# Nanobody substitutions against a cyanobacterial relaxase

The target is a relaxase/mobilization nuclease family protein from Cyanophyceae: MIGKIKKGKSFAGLTKYILEKEEAELLCTNLAGETPQDFYRQLAATCQLNPRVESPVSHISLSFAPGERPYQQQLQEIVEGTLLGMGFDNCLYFAATHNDRNHFHLHIAASRINIDGECVSDW

The starting nanobody, numbered sequentially along its chain: QVQLQESGGGLVQAGGSLRLSCAAAGRKLSNFIIGWFRQAPGKEREFVGTMWFGRPFRYYADSVKGRFIISRDNAKNTVYLQMNSLKPEDTAVYYCAARDISDISSRGWDYWGQGTQVTVSS

The predicted pose of the binder on its target:
């Protein structure tokens, strides 16, 4: 399992990248609604809580070894542990899986601005 | 455990207003996400809006944005849905729901009220 973290500026762009793939499956979220539009609008609304944050988007991606496919419960535990370990307490997020032919990927889209308007520390 | 009870539904003319209440018992809602949903006859349940109970965050479905306002009373452990400029298409059973902020399940909402009927006549 290899992890990558990227910051960005477009919640809509990231959400569409993650959820509009044919193989995408939503795993877990604390967002309301069901559509990609519901998700990225809620994530984007956090920017009003702290407009000073220039790159509020966090994209965390986890790549698994060929043939490795964790159970759904294990994936949810990985998401929880990743978010807690990176200081995303009380942050809005969704996580989805991509299952291409030979590789399994877990994508987390989160706002770096929590519900109190505090920004998750860089790096 | 949280028990949710909606009230305040009824019959109202188009253009009118109505305020729904969702009272919680068992636990304080301070760390809960609250959702409002509605279901018209023969339709699937529709998301209306959400708030994080102890925080300023609110989000509304496009169909109600600008007309509906979610608020709360911390002392009464109660959430409100103020519905203004009501239309016949707002006719539905309205439900409140709650989930713990720390719950990372895709299955969504852990606690539901029984619903309250809102009927908007033309």
């Amino acid at each position: 399992m290899i992890g990558k973290i990227k910051k960005g500026k477009s919640f809509a762009g990231l959400t569409k990248y993650i959820l509009e793939k044919e193989e995408a499956e939503l795993l877990c979220t604390n967002l309301a609604g069901e559509t990609p539009q519901d998700f990225y609008r809620q994530l984007a609304a956090t920017c009003q809580l702290n407009p000073r944050v220039e790159s509020p988007v966090s994209h965390i991606s986890l790549s698994f070894a060929p043939g490795e496919r964790p159970y759904q419960q294990q994936l949810q535990e990985i998401v929880e542990g990743t978010l807690l370990g990176m200081g995303f307490d009380n942050c809005l997020y969704f996580a989805a899986t991509h299952n291409d032919r030979n590789h399994f990927h877990l994508h987390i889209a989160a706002s770096r601005i929590n519900i109190d308007g505090e920004c998750v520390s860089d790096w | 455990q949280v028990q949710l009870q909606e009230s305040g539904g009824g019959l109202v003319q188009a253009g009118g207003s109505l305020r729904l209440s969702c009272a919680a018992a068992g636990r304080k809602l301070s760390n809960f996400i609250i959702g409002w949903f509605r279901q018209a006859p023969g339709k699937e349940r529709e998301f209306v809006g959400t708030m994080w109970f102890g925080r300023p965050f609110r989000y509304y479905a496009d169909s109600v944005k600008g007309r509906f306002i979610i608020s709360r009373d911390n002392a009464k452990n109660t959430v409100y849905l103020q519905m203004n400029s009501l239309k016949p298409e707002d006719t539905a059973v309205y439900y409140c729901a709650a989930r713990d902020i720390s719950d990372i399940s895709s299955r969504g909402w852990d606690y539901w009220g029984q619903g309250t009927q809102v009927t908007v006549s033309s």

All structures and binding outcomes here are computer predictions, not measurements.

## F57→S/R99→K

The binder's F57, in CDR2, rests against target Q42, A45 and L92, while R99, in CDR3, hydrogen-bonds to the backbone of target T29. What happens with serine and lysine in their places?

The variant scores far below the starting design and has no reliable docked structure. Serine gives up a broad hydrophobic ring and lysine has fewer hydrogen-bond donors than arginine, so either could be responsible.

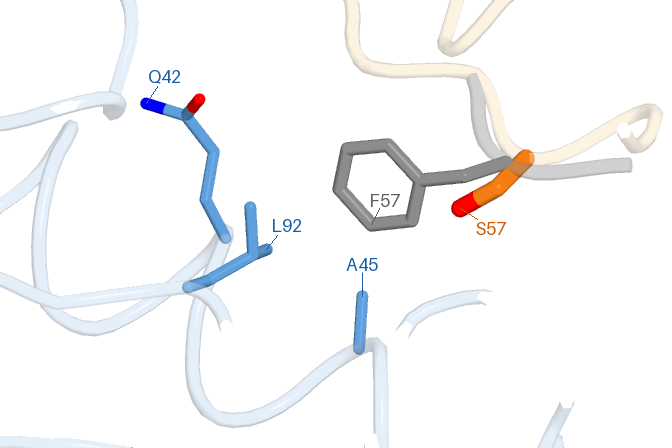
F57→S is overlaid on the earlier pose beside target Q42, A45 and L92, with the old side chain gray, the new one orange and target residues blue. In every panel, a dashed line is a polar contact in that particular model; the text counts only contacts that most of the models share.

## T50→N/S106→E

T50 in CDR2 contacts target A32, and S106 in CDR3 grazes target L27 and C28. How does the starting design take larger polar residues here?

The predicted effect is strongly negative, and the binder's placement becomes uncertain. Asparagine may suit the small nonpolar A32 poorly, or glutamate may bring an unpartnered charge to the target's strand.

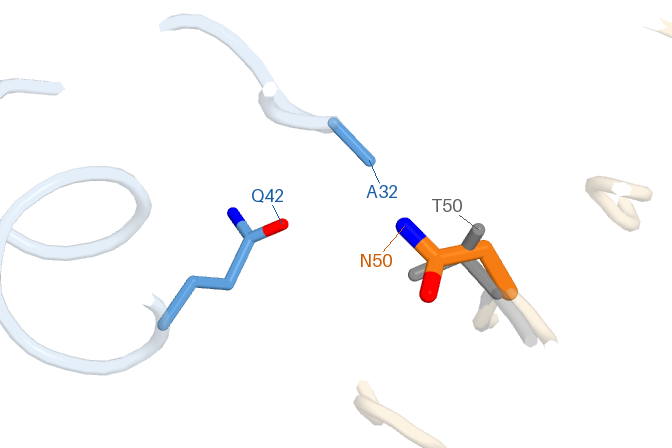
T50→N is superimposed on the earlier pose, with target A32 and Q42.

## W52→Y/I104→R

W52 in CDR2 lies against target N90, L92 and I115, and I104 in CDR3 against target E80 and Y93. What do a smaller aromatic ring and a positive charge do?

Together they are expected to hurt, so the starting design stays. Arginine could in principle pair with E80, but the modelled complex is too uncertain to explain the result.

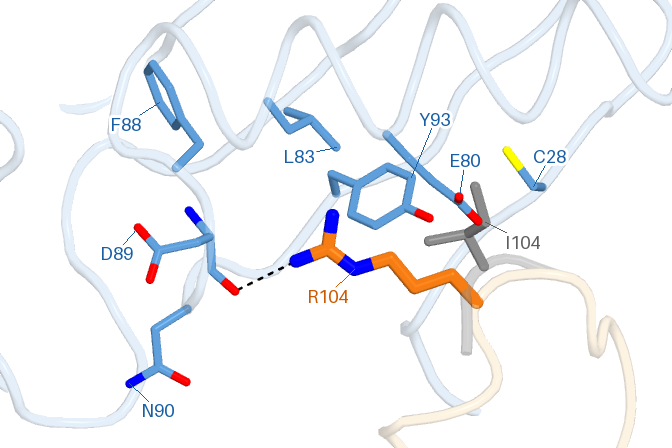
I104→R is shown with target residues including E80, N90 and Y93.

## Y59→H/I101→Y

Y59 in CDR2 hydrogen-bonds to target D38 and leans on R41 and Q42 of the same helix. I101 in CDR3 only brushes target N30, N90 and I115. How do histidine and tyrosine compare?

This variant scores below the starting design. H59 keeps the hydrogen bond and the helix contacts, and Y101 meets target I115, so the contacts offer no clear explanation.

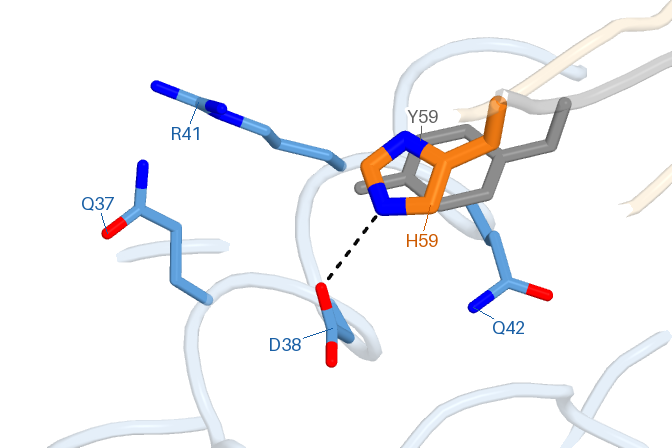
Y59→H appears beside target D38, R41 and Q42.

## R55→Q/Y59→G

R55 in CDR2 touches target I115 and forms a salt bridge with target D116, while Y59 sits on the target's D38–Q42 stretch. What follows from removing the charge and the ring?

The pair is computed to be highly unfavorable, with no dependable binding mode. Glutamine cannot form a salt bridge and glycine has no side chain to cover the helix, so both losses may matter.

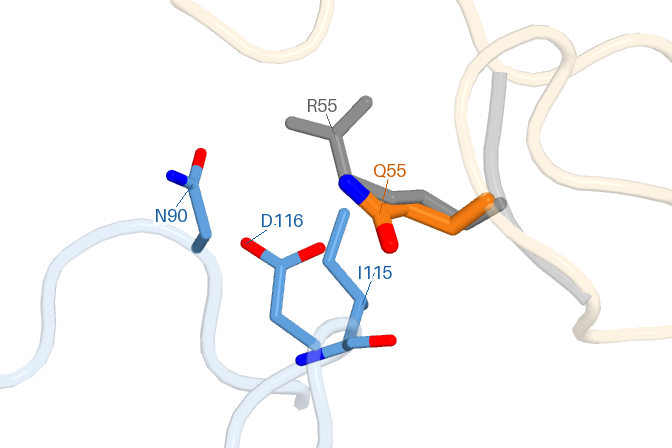
R55→Q is overlaid on the earlier pose near target N90, I115 and D116.

## P56→T/F57→I

In CDR2, P56 skims target I115 and F57 covers target Q42, A45 and L92. Can two beta-branched residues stand in for them?

The change is expected to hurt, and the model cannot place the binder with confidence. Isoleucine is hydrophobic but lacks a flat ring, and losing proline may loosen the loop.

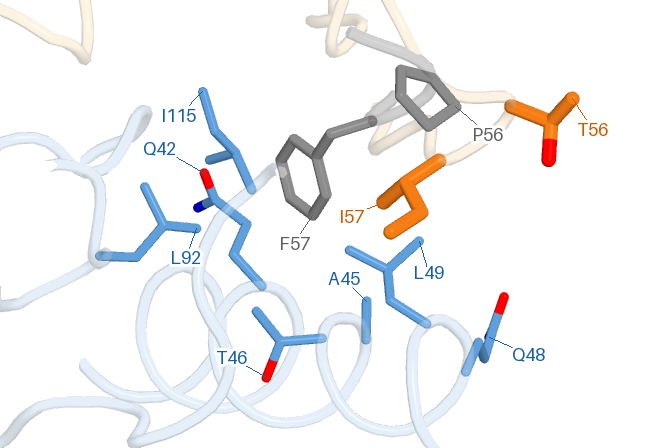
P56→T/F57→I is shown with target residues including Q42, A45, L92 and I115.

## F57→Y/I104→G

F57 again starts beside target Q42, A45 and L92, and I104 beside target E80 and Y93. What if the first gains a hydroxyl and the second loses its side chain?

The variant scores far below the starting design and yields no trustworthy pose. The hydroxyl may be hard to accommodate, or glycine may cost CDR3 both contact and rigidity.

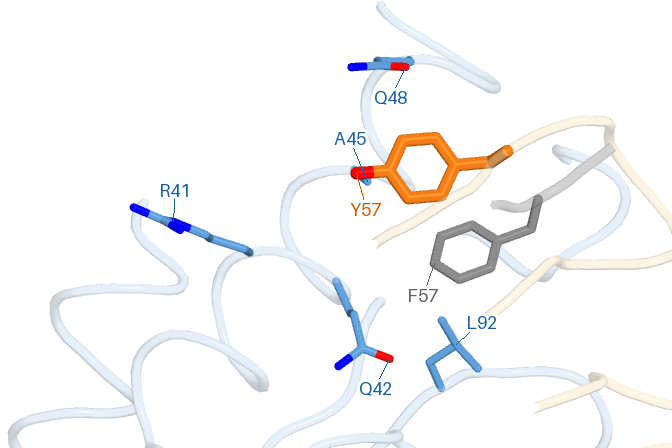
F57→Y is drawn among target R41, Q42, A45, Q48 and L92.

## W52→E/Y59→H

W52 covers target N90, L92 and I115, and Y59 engages target D38, R41 and Q42. How does CDR2 fare with glutamate and histidine?

The predicted effect is negative. The binder docks differently, with H59 on target L26 and E52 close to the like charge of target E20. A carboxylate probably suits the original, largely hydrophobic patch poorly.

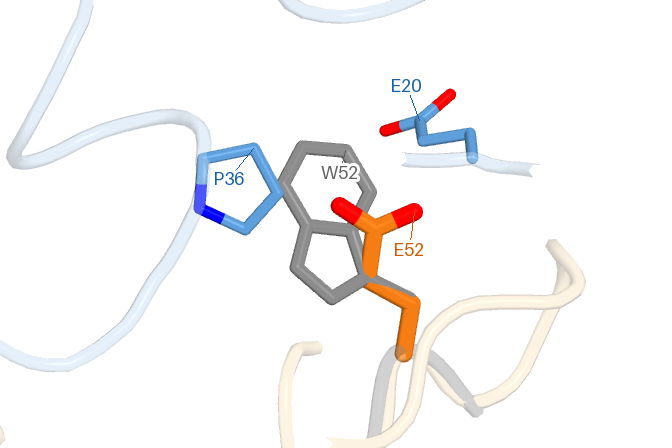
W52→E is shown near target E20 and P36, with the old binder superimposed on the new pose.

## I101→Y/D103→S

In CDR3, I101 lightly touches target N30, N90 and I115, and D103 has no persistent partner. What do tyrosine and serine change?

The variant scores about level with the starting design, which remains the best design so far. Y101 contacts target I115, binder S106 meets target C28, and S103 stays free. Since Y101 is tolerated here, H59 is the likelier cause of the drop with Y59→H/I101→Y.

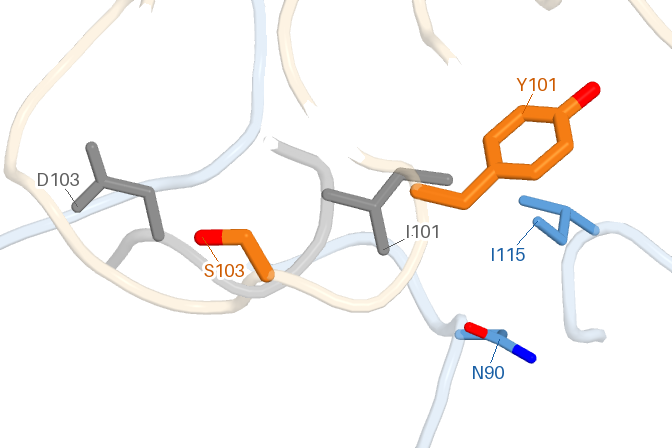
I101→Y/D103→S is shown with target N90 and I115.

## W52→L/I101→L

W52 spans target N90, L92 and I115, and I101 sits loosely by target N30, N90 and I115. What happens with leucine at both?

The combination is computed to be unfavorable. L52 retains only I115, while L101 reaches target N30, L92 and I115. Binder N31 also meets I115, and binder P56 meets target L49. These scattered additions perhaps cannot replace an aromatic face at position 52.

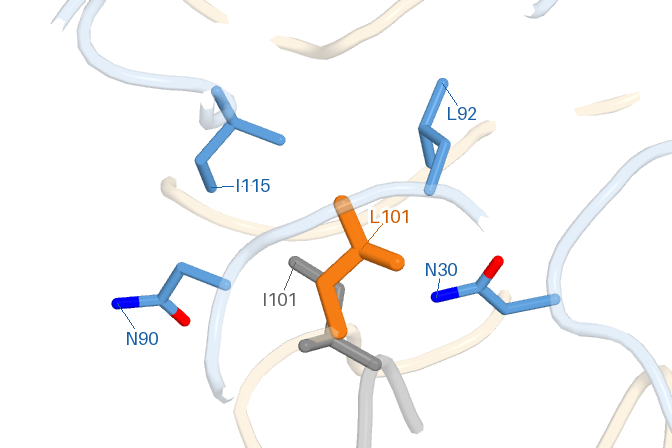
I101→L appears with target N30, N90, L92 and I115.

## Y59→E/D103→S

Y59 bonds to target D38 and lies along target R41 and Q42, while D103 makes no lasting contact. What does moving the negative charge to position 59 do?

It is expected to hurt. E59 touches target R41, Q42 and A45 but loses the hydrogen bond and forms no salt bridge. S103 grazes target N30, and binder F47 meets D38. Because D103→S was tolerated alongside Y101, glutamate is the likelier liability, perhaps for lack of tyrosine's broad ring.

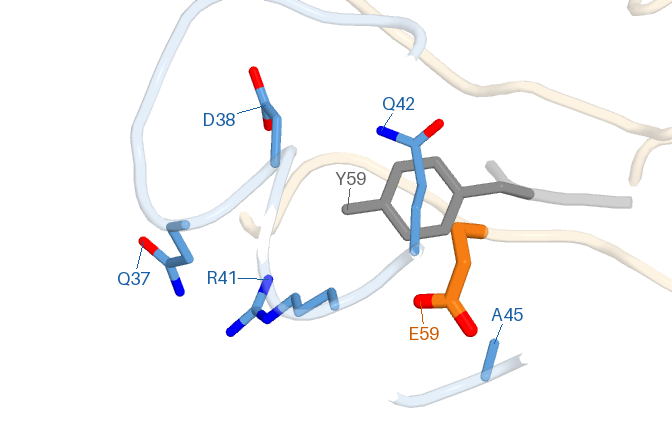
Y59→E is shown beside target D38, R41, Q42 and A45.

## I33→V/D103→Y

I33 in CDR1 touches target N30, and D103 has no regular partner. What comes of shrinking one and enlarging the other?

The predicted effect is neutral, and neither substitution is kept. Neither new side chain holds a steady target contact, though binder R99 gains a hydrogen bond to the backbone of N30. Position 103 appears to contribute little in this pose.

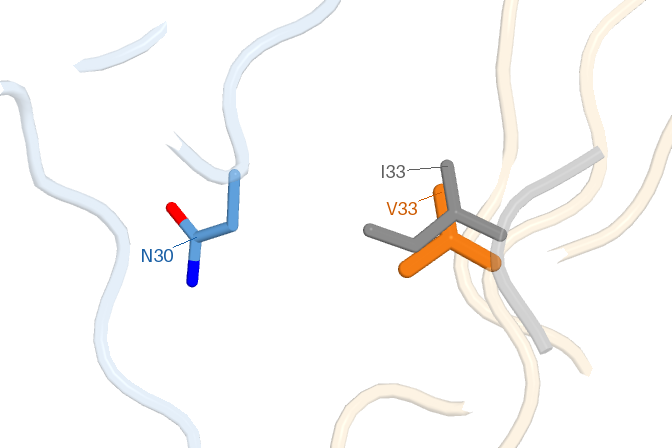
I33→V is drawn next to target N30.

## I104→R/W109→M

In CDR3, I104 contacts target E80 and Y93, and W109 contacts target A32. How does arginine fare when paired with a slimmer, flexible methionine?

The variant scores far above the starting design and becomes the best design so far. The pose shifts, and R104 forms salt bridges with target E77 and E80 and a backbone hydrogen bond with target Q76. M109 keeps the A32 contact. In the binder's framework, F37 meets target G33 and E34, and R45 pairs with E34, while D62 loses its salt bridge to target R41.

I104→R scored poorly alongside W52→Y, so context matters. Removing the bulky W109 may let the binder settle where R104 reaches the acidic residues, although neither substitution is tested alone.

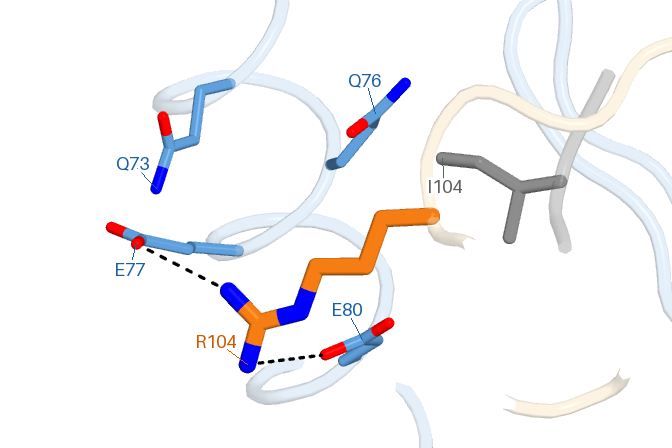
I104→R is shown with target Q73, Q76, E77 and E80, the old binder superimposed on the new pose.

## I33→F/S105→T

In the design carrying R104 and M109, I33 contacts target N30 and A32, and S105 in CDR3 brushes target Q72 and Q76. What does extra bulk at both do?

It is computed to be strongly unfavorable, and both substitutions are dropped. F33 touches target L92 instead, and T105 just reaches Q76. Binder R104 loses its packing against Q76 and its salt bridge to target E77, and binder R55 loses its packing against target D116. The larger side chains may be nudging the interface out of register.

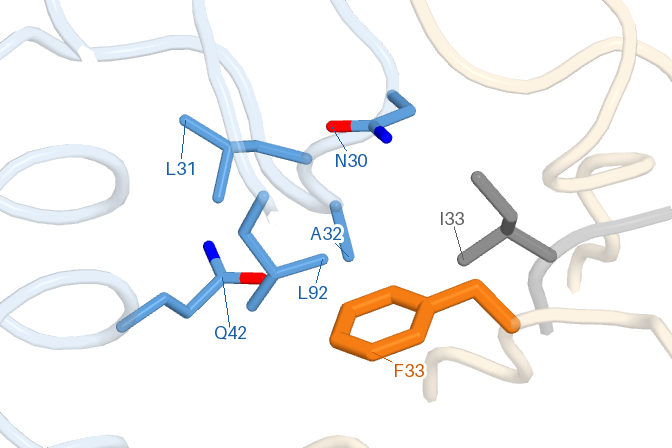
I33→F appears among target N30, L31, A32, Q42 and L92.

## W52→Y/R107→P

In the best design so far, W52 lies on target N30, L92 and I115, and R107 in CDR3 grazes target L26. What do tyrosine and proline do here?

The pair is expected to help, and both are kept. Y52 retains L92 and I115 and adds a hydrogen bond to target Q42. P107 lightly touches target L26, G33, E34 and F39, and binder R104 gains target Q72. Binder P56 leaves target I115 and D116, and binder F57 leaves L92.

Tyrosine may suit the shifted pose by combining a ring with a hydroxyl that reaches Q42, and proline may stiffen CDR3. The credit cannot be divided. W52→Y and I104→R, unfavorable together in the starting design, now coexist with M109 and P107.

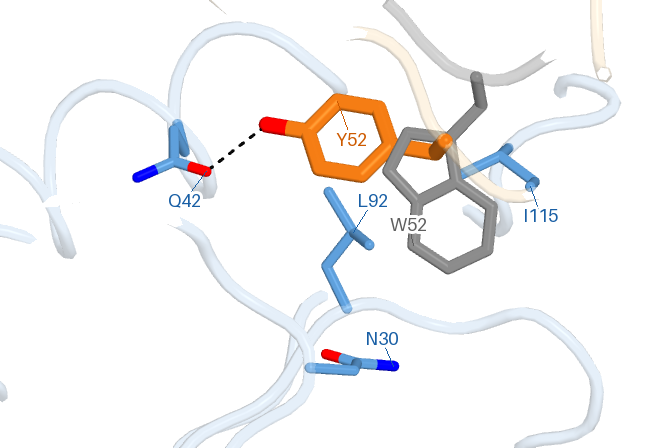
W52→Y is shown with target N30, Q42, L92 and I115.

## The resulting design

The best design overall carries W52→Y/I104→R/R107→P/W109→M, scores far above the start and has a confidently predicted interface: QVQLQESGGGLVQAGGSLRLSCAAAGRKLSNFIIGWFRQAPGKEREFVGTMYFGRPFRYYADSVKGRFIISRDNAKNTVYLQMNSLKPEDTAVYYCAARDISDRSSPGMDYWGQGTQVTVSS

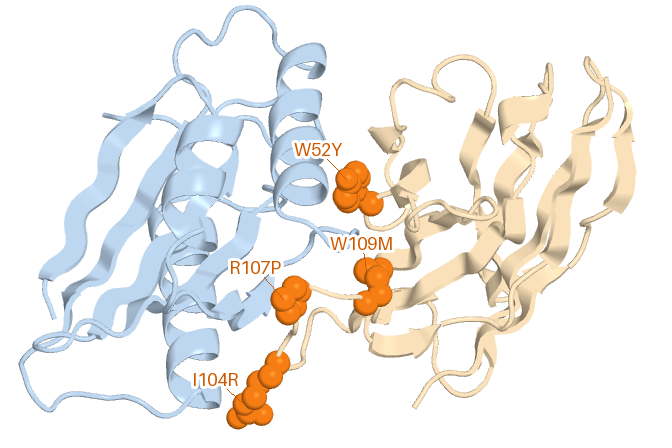
The final complex shows the target in pale blue, the binder in pale orange and the side chains that differ from the start as orange spheres.

## What this target wants from a binder

The predictions favor aromatic CDR2 residues over the target's D38–L49 helix and neighboring L92 and I115. The binder's Y52 offers both a ring and a hydrogen bond to Q42, F57 covers the helix from A45 to L49, and Y59 lies along R41, Q42 and A45.

The target's N30–E34 loop is met by largely hydrophobic side chains at binder I33, F37, F47, T50 and M109, while binder R99 hydrogen-bonds to its backbone. Binder S105 pairs backbone to backbone with target L27. Arginines at binder positions 45 and 55 complement target E34 and D116. Binder R104 ends against target Q72 and Q76, though its earlier salt bridges are not evident in the final model.

The predictions disfavor variants that remove the ring at binder position 52, replace F57 or Y59, or enlarge positions 33 and 105 together, while position 103 seems permissive. All of this rests on paired substitutions, and the same residue can fare differently in another context.